Substitutions in a minibinder against a starvation-inducible DNA-binding protein

The binder covered a largely helical surface of the starvation-inducible DNA-binding protein from Brevibacteriaceae, where leucine, alanine and proline side chains lay among glutamates and other polar residues. The 65-residue minibinder met this surface with strands, a loop and a helix. All structures and binding effects described here were computed and should not be taken as experimental results.

Target sequence: MTSATLAAQKETVATVAQLMNPMVAELSALSLVGKQAHWHVRGAAFLPVHEYLDTLVDDVREWADTVAERVIALGAPTDGRPAIASTAAASSYPEGYQTVEKTLDLIIDALDKIIALGREAQPALGEADPMSEDVMIEILRGLDKHRWFFDAQRG

Starting binder sequence: MKRKIYIVFEDDKGNLTFAASLVFPESVEKSVLKFIKNYYKRVAKAEGASVLVLDENGKELLKIQ

Modelled complex:
Amino acid sequence: MTSATLAAQKETVATVAQLMNPMVAELSALSLVGKQAHWHVRGAAFLPVHEYLDTLVDDVREWADTVAERVIALGAPTDGRPAIASTAAASSYPEGYQTVEKTLDLIIDALDKIIALGREAQPALGEADPMSEDVMIEILRGLDKHRWFFDAQRG
Amino acid sequence: MKRKIYIVFEDDKGNLTFAASLVFPESVEKSVLKFIKNYYKRVAKAEGASVLVLDENGKELLKIQ
């Protein structure tokens, strides 16, 4: 392997990490927000929303790990510390009880922001490392399905 | 043709901190810049900083406040 080829590989890995690592923070924050919503949702149709939020939490925790481990496997570090997650889009979720309607609006808003971030990263991931793009696409499709399920609860 | 950019945080005293570098084809530059605005602006704001996007020669391409 030439010095130029090794340098190109290092730059590619750094790019992949920079595009993937924000998703670790965003998904981790959403897992915390999902539990906050799960505990505080009230109103008619409470139970389906309360229960489905745990499905969301389980998935986003698994996806955060998947993204993090892809970055580690490529030889770059990631950052899962709570301080980084506090800057995530979902971290503005309000304290206290929320109605079912408000809960759905807030969760969908968080999903939309995370989906947008991933979609914006995706083209560059595809150019740098198709296997990392594949991870992102799988997660984006899963987030789209969760968005559909929450949106369907709004009627 | 590939582009290389640097993402740098600048505080109110003008101190610069390196945040990231990215390499990508010009064909995806628009999506990369949008990604930077959606993510690194938020991270820099939490640290009380602006975001500078520099080309590989150090020329400022974009400043996000």

Every substitution was in the binder, and each variant was built on and compared with the best design so far, initially the starting sequence.

S31K+R42M changed two residues of the binder's helix. Ser31 had rested against target Pro123, while Arg42 had formed a salt bridge with target Glu26, hydrogen-bonded to the Thr87 backbone and touched Ala89. The pair was predicted to weaken binding greatly, and the variant could not be placed reliably. Uncharged methionine cannot form a salt bridge, a possible cause, although Lys31 may have contributed.

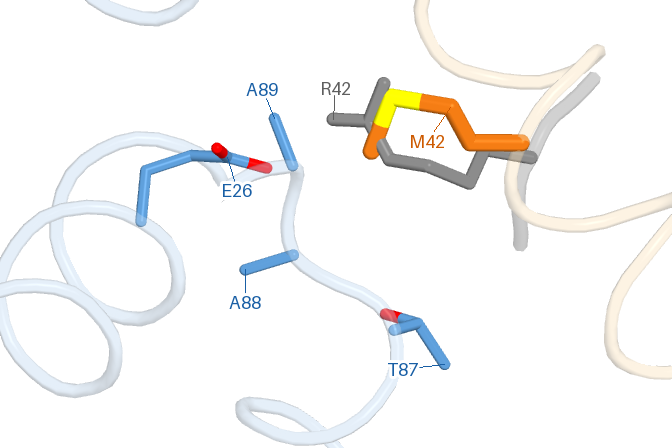
R42M overlaid on the earlier pose near target Glu26 and Thr87 to Ala89, with the old side chain gray, the new one orange and target residues blue. Dashes in these pictures mark polar contacts in a single prediction; the text goes by what most predictions agree on, which may be fewer bonds.

V28E+R42T replaced the same arginine and the binder's loop residue Val28, which had lain against target Pro123 and Ala124. This variant was predicted to be a far worse binder, and its position was uncertain. Threonine is short and neutral, and glutamate would bring charge to a nonpolar contact, so either could have been responsible.

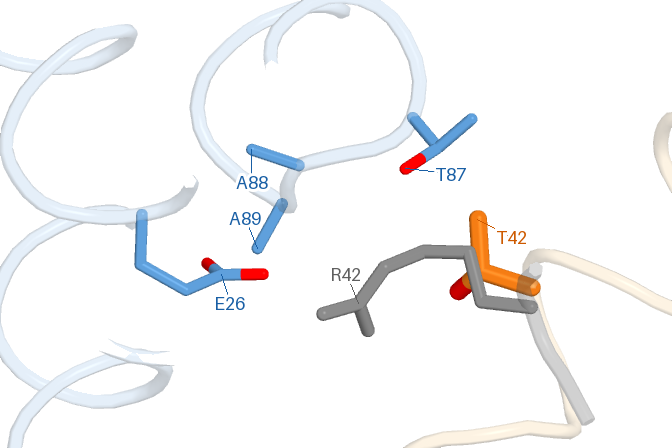
R42T overlaid on the earlier pose near target Glu26 and Thr87 to Ala89.

K4M+R42Y exchanged binder Lys4 and Arg42, the salt-bridge partners of target Glu11 and Glu26, respectively. Against the best design so far, computed binding was much weaker, with no dependable pose. Removing positive charge at both places probably suited this acidic surface poorly.

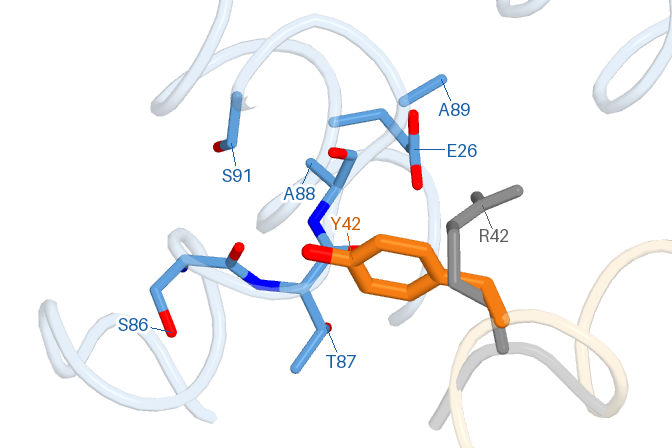
R42Y overlaid on the earlier pose near target Glu26 and Ser86 to Ala89.

A20Q+L22S altered the binder's second strand, where Ala20 had touched target Gln18 and Leu22 had covered target Thr15, Gln18 and Leu19. Predicted affinity declined steeply, and no pose could be trusted. Serine offers little nonpolar surface, and glutamine may have been too large for position 20.

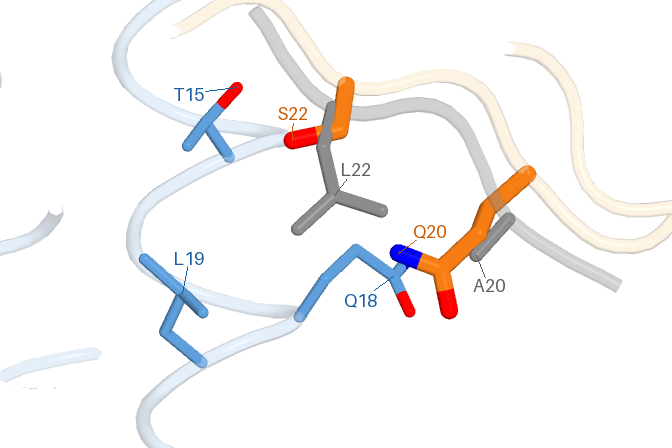
L22S and A20Q overlaid on the earlier pose near target Thr15, Gln18 and Leu19.

L22I+P25A+K37E replaced that leucine, binder Pro25, which had touched target Glu127, and binder Lys37, which had no lasting contact. The combination was predicted to weaken binding severely and gave no reliable placement. Losing proline's rigidity or adding negative charge could have mattered, but the effects were not separable.

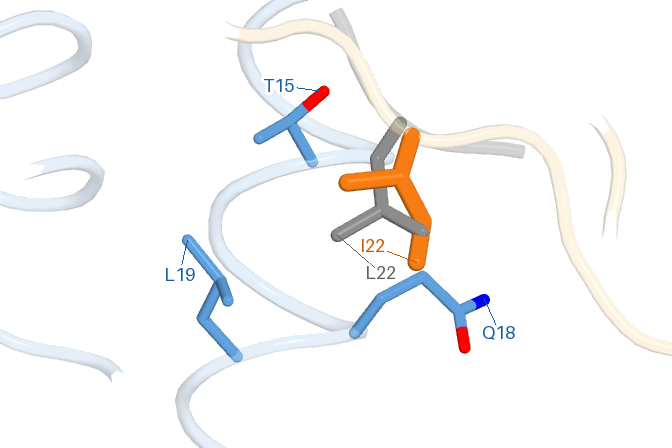
L22I overlaid on the earlier pose near target Thr15, Gln18 and Leu19.

A19E+L22I+R42N changed binder Ala19, which had only grazed target Gln18, together with Leu22 and the salt-bridging Arg42. The variant was modelled as a far worse binder, again without a settled position. Every variant lacking Arg42 had so far fared badly, suggesting a need for its charge and reach, although it was never replaced alone.

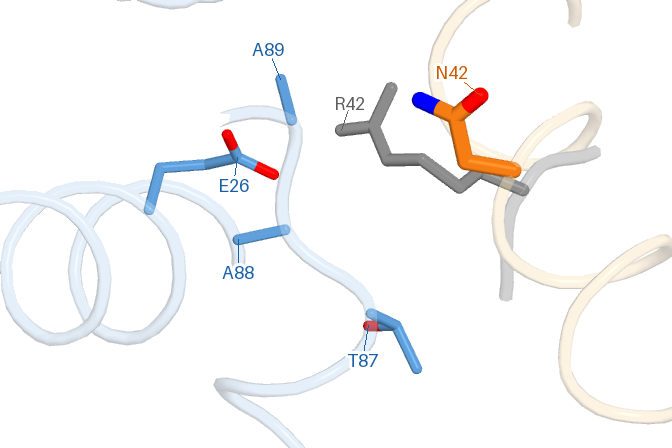
R42N overlaid on the earlier pose near target Glu26 and Thr87 to Ala89.

N38L+Y40S replaced binder Asn38, which had touched target Leu117 and hydrogen-bonded to Glu120, and binder Tyr40, which had hydrogen-bonded to target Gln18. Relative to the best design so far, predicted binding was weaker. The binder shifted, leaving Leu38 against target Pro22 and Leu117 and Ser40 without a steady partner. Its second strand gained contacts with target Glu11 and Ala14, but binder Leu22 left Leu19. Losing the tyrosine's hydrogen bond may have allowed this slippage.

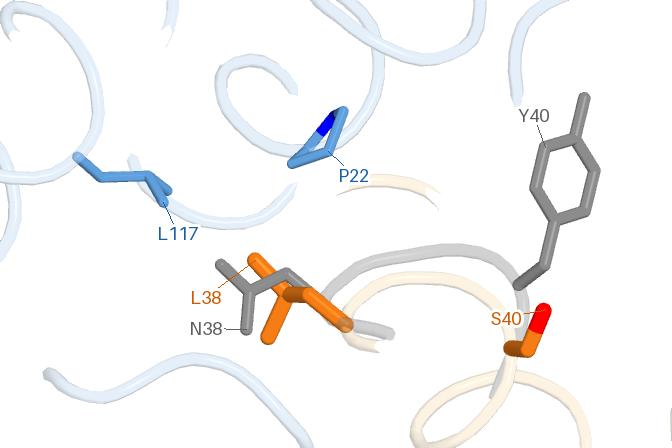
N38L and Y40S near target Pro22 and Leu117, with the old binder overlaid on the new pose.

A19N+F35Y changed the binder's peripheral Ala19 and its Phe35, which had sat among target Leu19, Pro22, Leu117, Glu120 and Ala121. Computed affinity fell sharply, and the pose was unreliable. The added hydroxyl may have been hard to accommodate in this mostly nonpolar pocket, though Asn19 could also have been at fault.

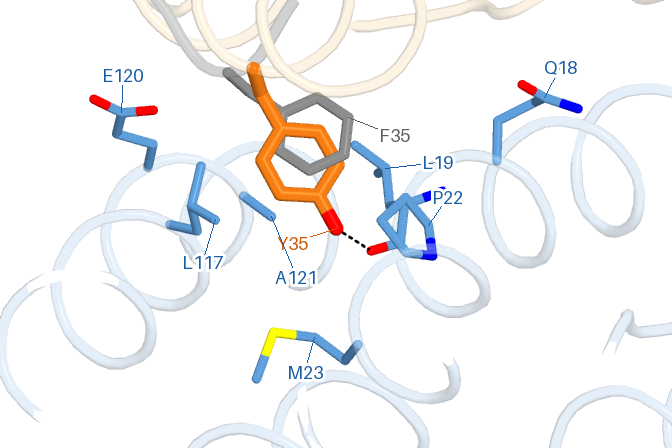
F35Y among target Leu19, Pro22, Leu117, Glu120 and Ala121.

S21L+F24Q+F35M replaced the same phenylalanine, binder Ser21, which had brushed target Thr15 and Gln18, and binder Phe24, which had no steady contact. These substitutions were predicted to weaken binding greatly, and no convincing pose emerged. Flexible methionine may have fitted the pocket poorly, or losing Phe24 may have disturbed the binder's own fold.

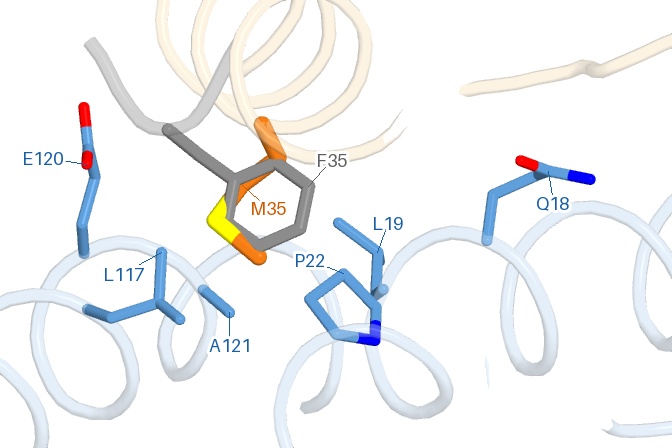
F35M among target Leu19, Pro22, Leu117, Glu120 and Ala121.

S21N+V23A+K34A changed binder Ser21 along with Val23, which had touched target Glu11 and made a backbone hydrogen bond to Thr15, and Lys34, which had lain against target Glu120. The variant was predicted to bind about as well as the best design so far and was not retained. The new residues kept these contacts, although binder Leu22 lost target Thr15. A backbone hydrogen bond needs no particular side chain, which probably explained the tolerance at position 23.

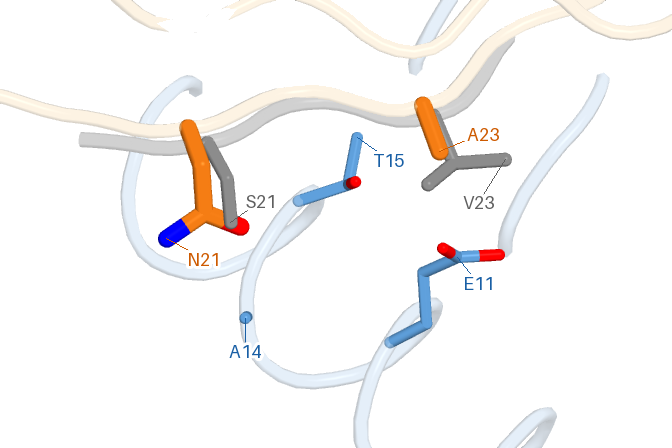
V23A and S21N near target Glu11, Ala14 and Thr15.

A20G+K34R+N38S altered binder Ala20, beside target Gln18, and binder Lys34 and Asn38, both against target Glu120. Predicted binding was stronger, and this became the best design so far. Gly20 scarcely reached Gln18, Arg34 stayed against Glu120, and Ser38 kept the hydrogen bond to Glu120 but left target Leu117. These contacts did not explain the gain.

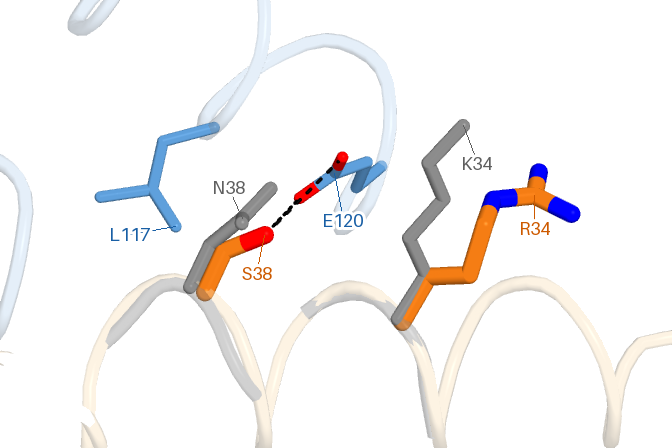
N38S and K34R near target Leu117 and Glu120.

V28A+F35I reduced binder Val28, against target Pro123 and Ala124, and Phe35, in the nonpolar pocket. Predicted affinity was about unchanged, and the variant was set aside. Ala28 only grazed Ala124, and Ile35 kept target Leu117, Glu120 and Ala121 but lost Leu19 and Pro22. New salt bridges, from binder Arg34 to target Glu120 and binder Glu47 to target Arg81, may have offset the losses.

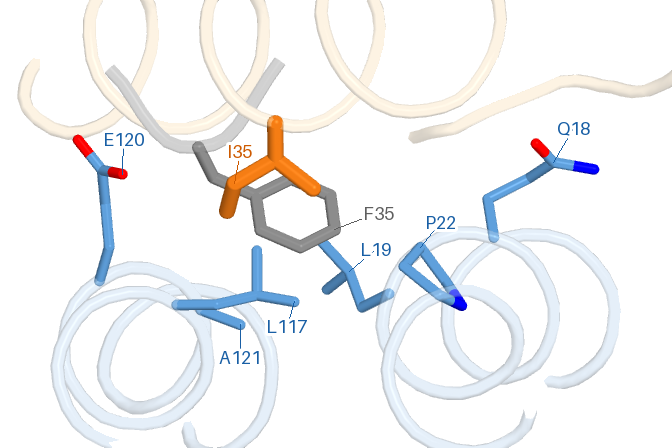
F35I among target Leu19, Pro22, Leu117, Glu120 and Ala121.

L22H+F35I paired the same pocket substitution with replacement of binder Leu22, which had covered target Thr15, Gln18 and Leu19. The pair was predicted to weaken binding greatly and could not be placed with confidence. Since Ile35 had been tolerated alongside Ala28, the polar histidine ring was the likelier cause.

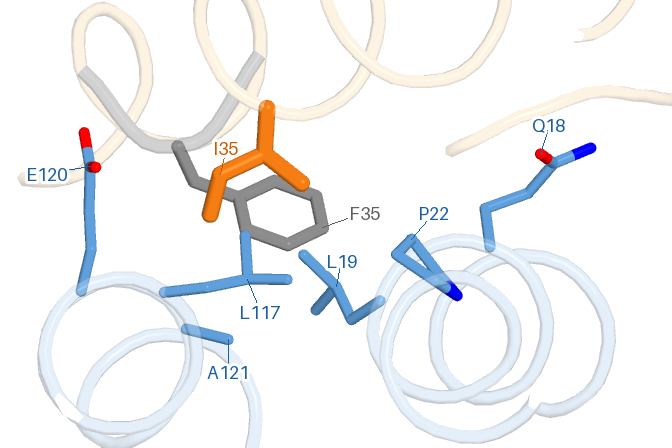
F35I near target Gln18, Leu19, Pro22, Leu117 and Ala121.

L22I+S38L changed binder Leu22 and Ser38, the latter hydrogen-bonded to target Glu120. The variant was predicted to be a better binder and was carried forward. Ile22 touched only target Gln18, but Leu38 spread across target Ala116, Leu117 and Glu120, and binder Arg34 gained a salt bridge to Glu120. Added nonpolar contact beside this ion pair plausibly helped. Both new residues had appeared in variants with weaker predicted binding, so their effects seemed to depend on the accompanying substitutions.

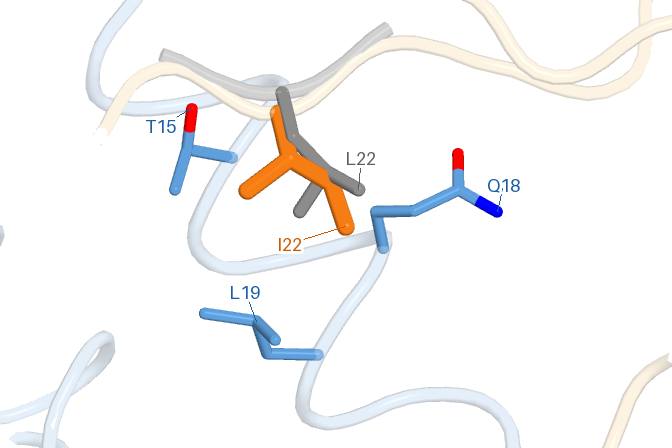
L22I near target Thr15, Gln18 and Leu19.

F35T+L38I replaced the binder's pocket-filling Phe35 and its Leu38, which had spanned target Ala116, Leu117 and Glu120. Compared with the best design so far, modelled binding was much weaker. Thr35 touched only target Leu19 and Ala121, hydrogen-bonding to the latter's backbone, while Ile38 kept only Leu117. The new hydrogen bond apparently could not make up for the lost nonpolar coverage.

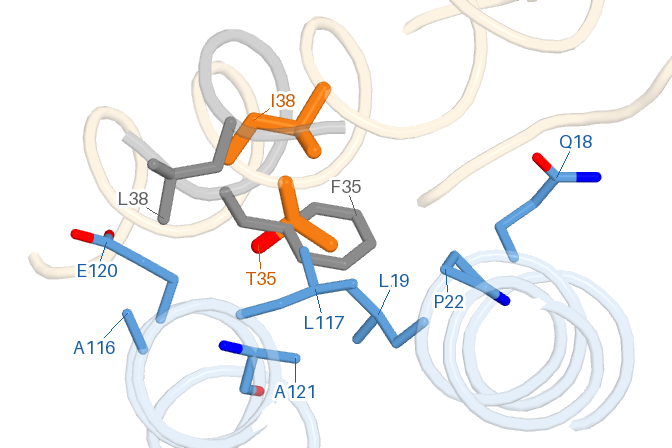
F35T and L38I near target Leu19, Pro22, Ala116, Leu117, Glu120 and Ala121.

S27K+E47L changed binder Ser27 in the loop and Glu47 in the helix, neither of which had a steady target contact. Predicted affinity improved, and both substitutions were kept. Lys27 formed a salt bridge with target Glu127, Leu47 rested on target Thr87, and binder Arg42 gained contact with target Ala88. Extending the interface at both ends, with a net charge better matched to the acidic surface, was a likely reason.

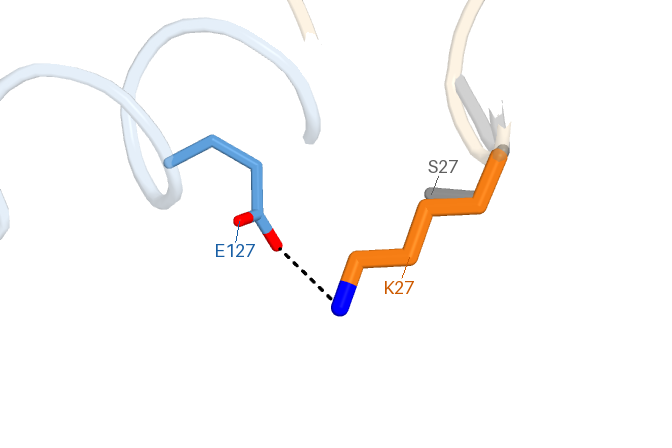
S27K beside target Glu127.

K27S+R34K+L38N restored the starting residues in place of binder Lys27 and Arg34, salt-bridged to target Glu127 and Glu120, and Leu38, which had covered target Ala116 and Leu117. The reversions were predicted to weaken binding. Both salt bridges disappeared, and Asn38 regained its hydrogen bond to Glu120 but lost Ala116. Lys34 still touched Glu120, suggesting that arginine was better shaped to pair with it.

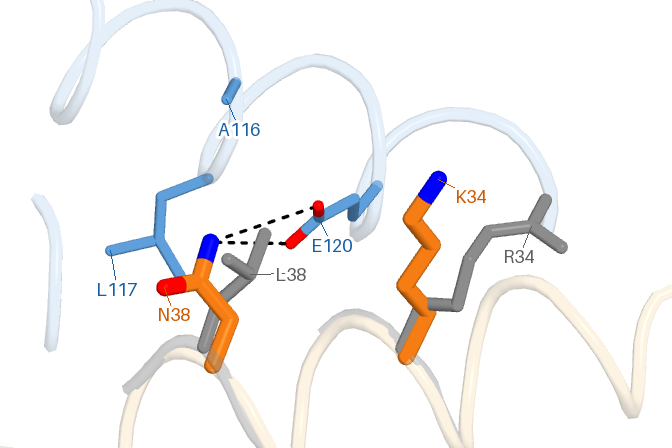
L38N and R34K near target Ala116, Leu117 and Glu120.

G20A+R42F+V43I changed binder Gly20 and Val43, which had skimmed target Gln18 and Thr87, respectively, and Arg42, which had paired with target Glu26 and touched Ala88 and Ala89. The variant was predicted to be a far worse binder. Phe42 lay against target Ala89 and Lys113 with no salt bridge, and Ile43 still only skimmed Thr87. Ala20 touched Gln18, while binder Ile7 and Tyr40 lost it. Loss of the Glu26 pairing fitted the other Arg42 variants, though disruption around Gln18 may have contributed.

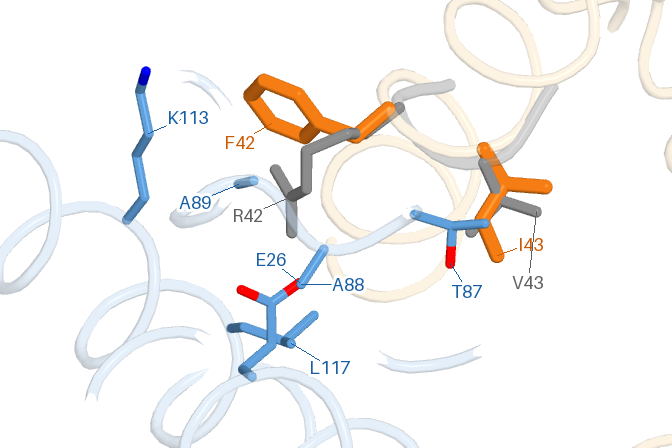
R42F and V43I near target Glu26, Thr87 to Ala89 and Lys113.

The best design overall carried A20G+L22I+S27K+K34R+N38L+E47L. It was predicted to bind far better than the starting design, with a confidently modelled interface.

Final binder sequence: MKRKIYIVFEDDKGNLTFAGSIVFPEKVEKSVLRFIKLYYKRVAKALGASVLVLDENGKELLKIQ

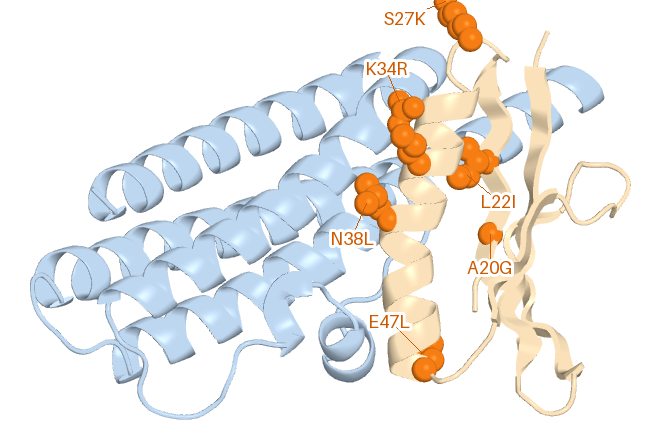
The final complex, with the target pale blue, the binder pale orange and side chains that differ from the start as orange spheres.

The predictions favored a nonpolar center ringed by positive charge. At the center, binder Phe35 filled the pocket formed by target Leu19, Pro22, Leu117 and Ala121, flanked by binder Leu38 and Tyr39, although isoleucine at 35 was tolerated in one setting. Around it, binder Lys4, Lys27, Arg34 and Arg42 paired with target Glu11, Glu127, Glu120 and Glu26, respectively. Target Gln18 was best met by an aliphatic residue at binder position 22 and a hydrogen bond from Tyr40, with little bulk at position 20. The backbone of binder residue 23 held target Thr15, and binder Leu47 extended the contact to target Thr87. The predictions argued against replacing Arg42, placing polar side chains at positions 22 or 35, or adding acidic residues, with the caution that every substitution was assessed in combination with others.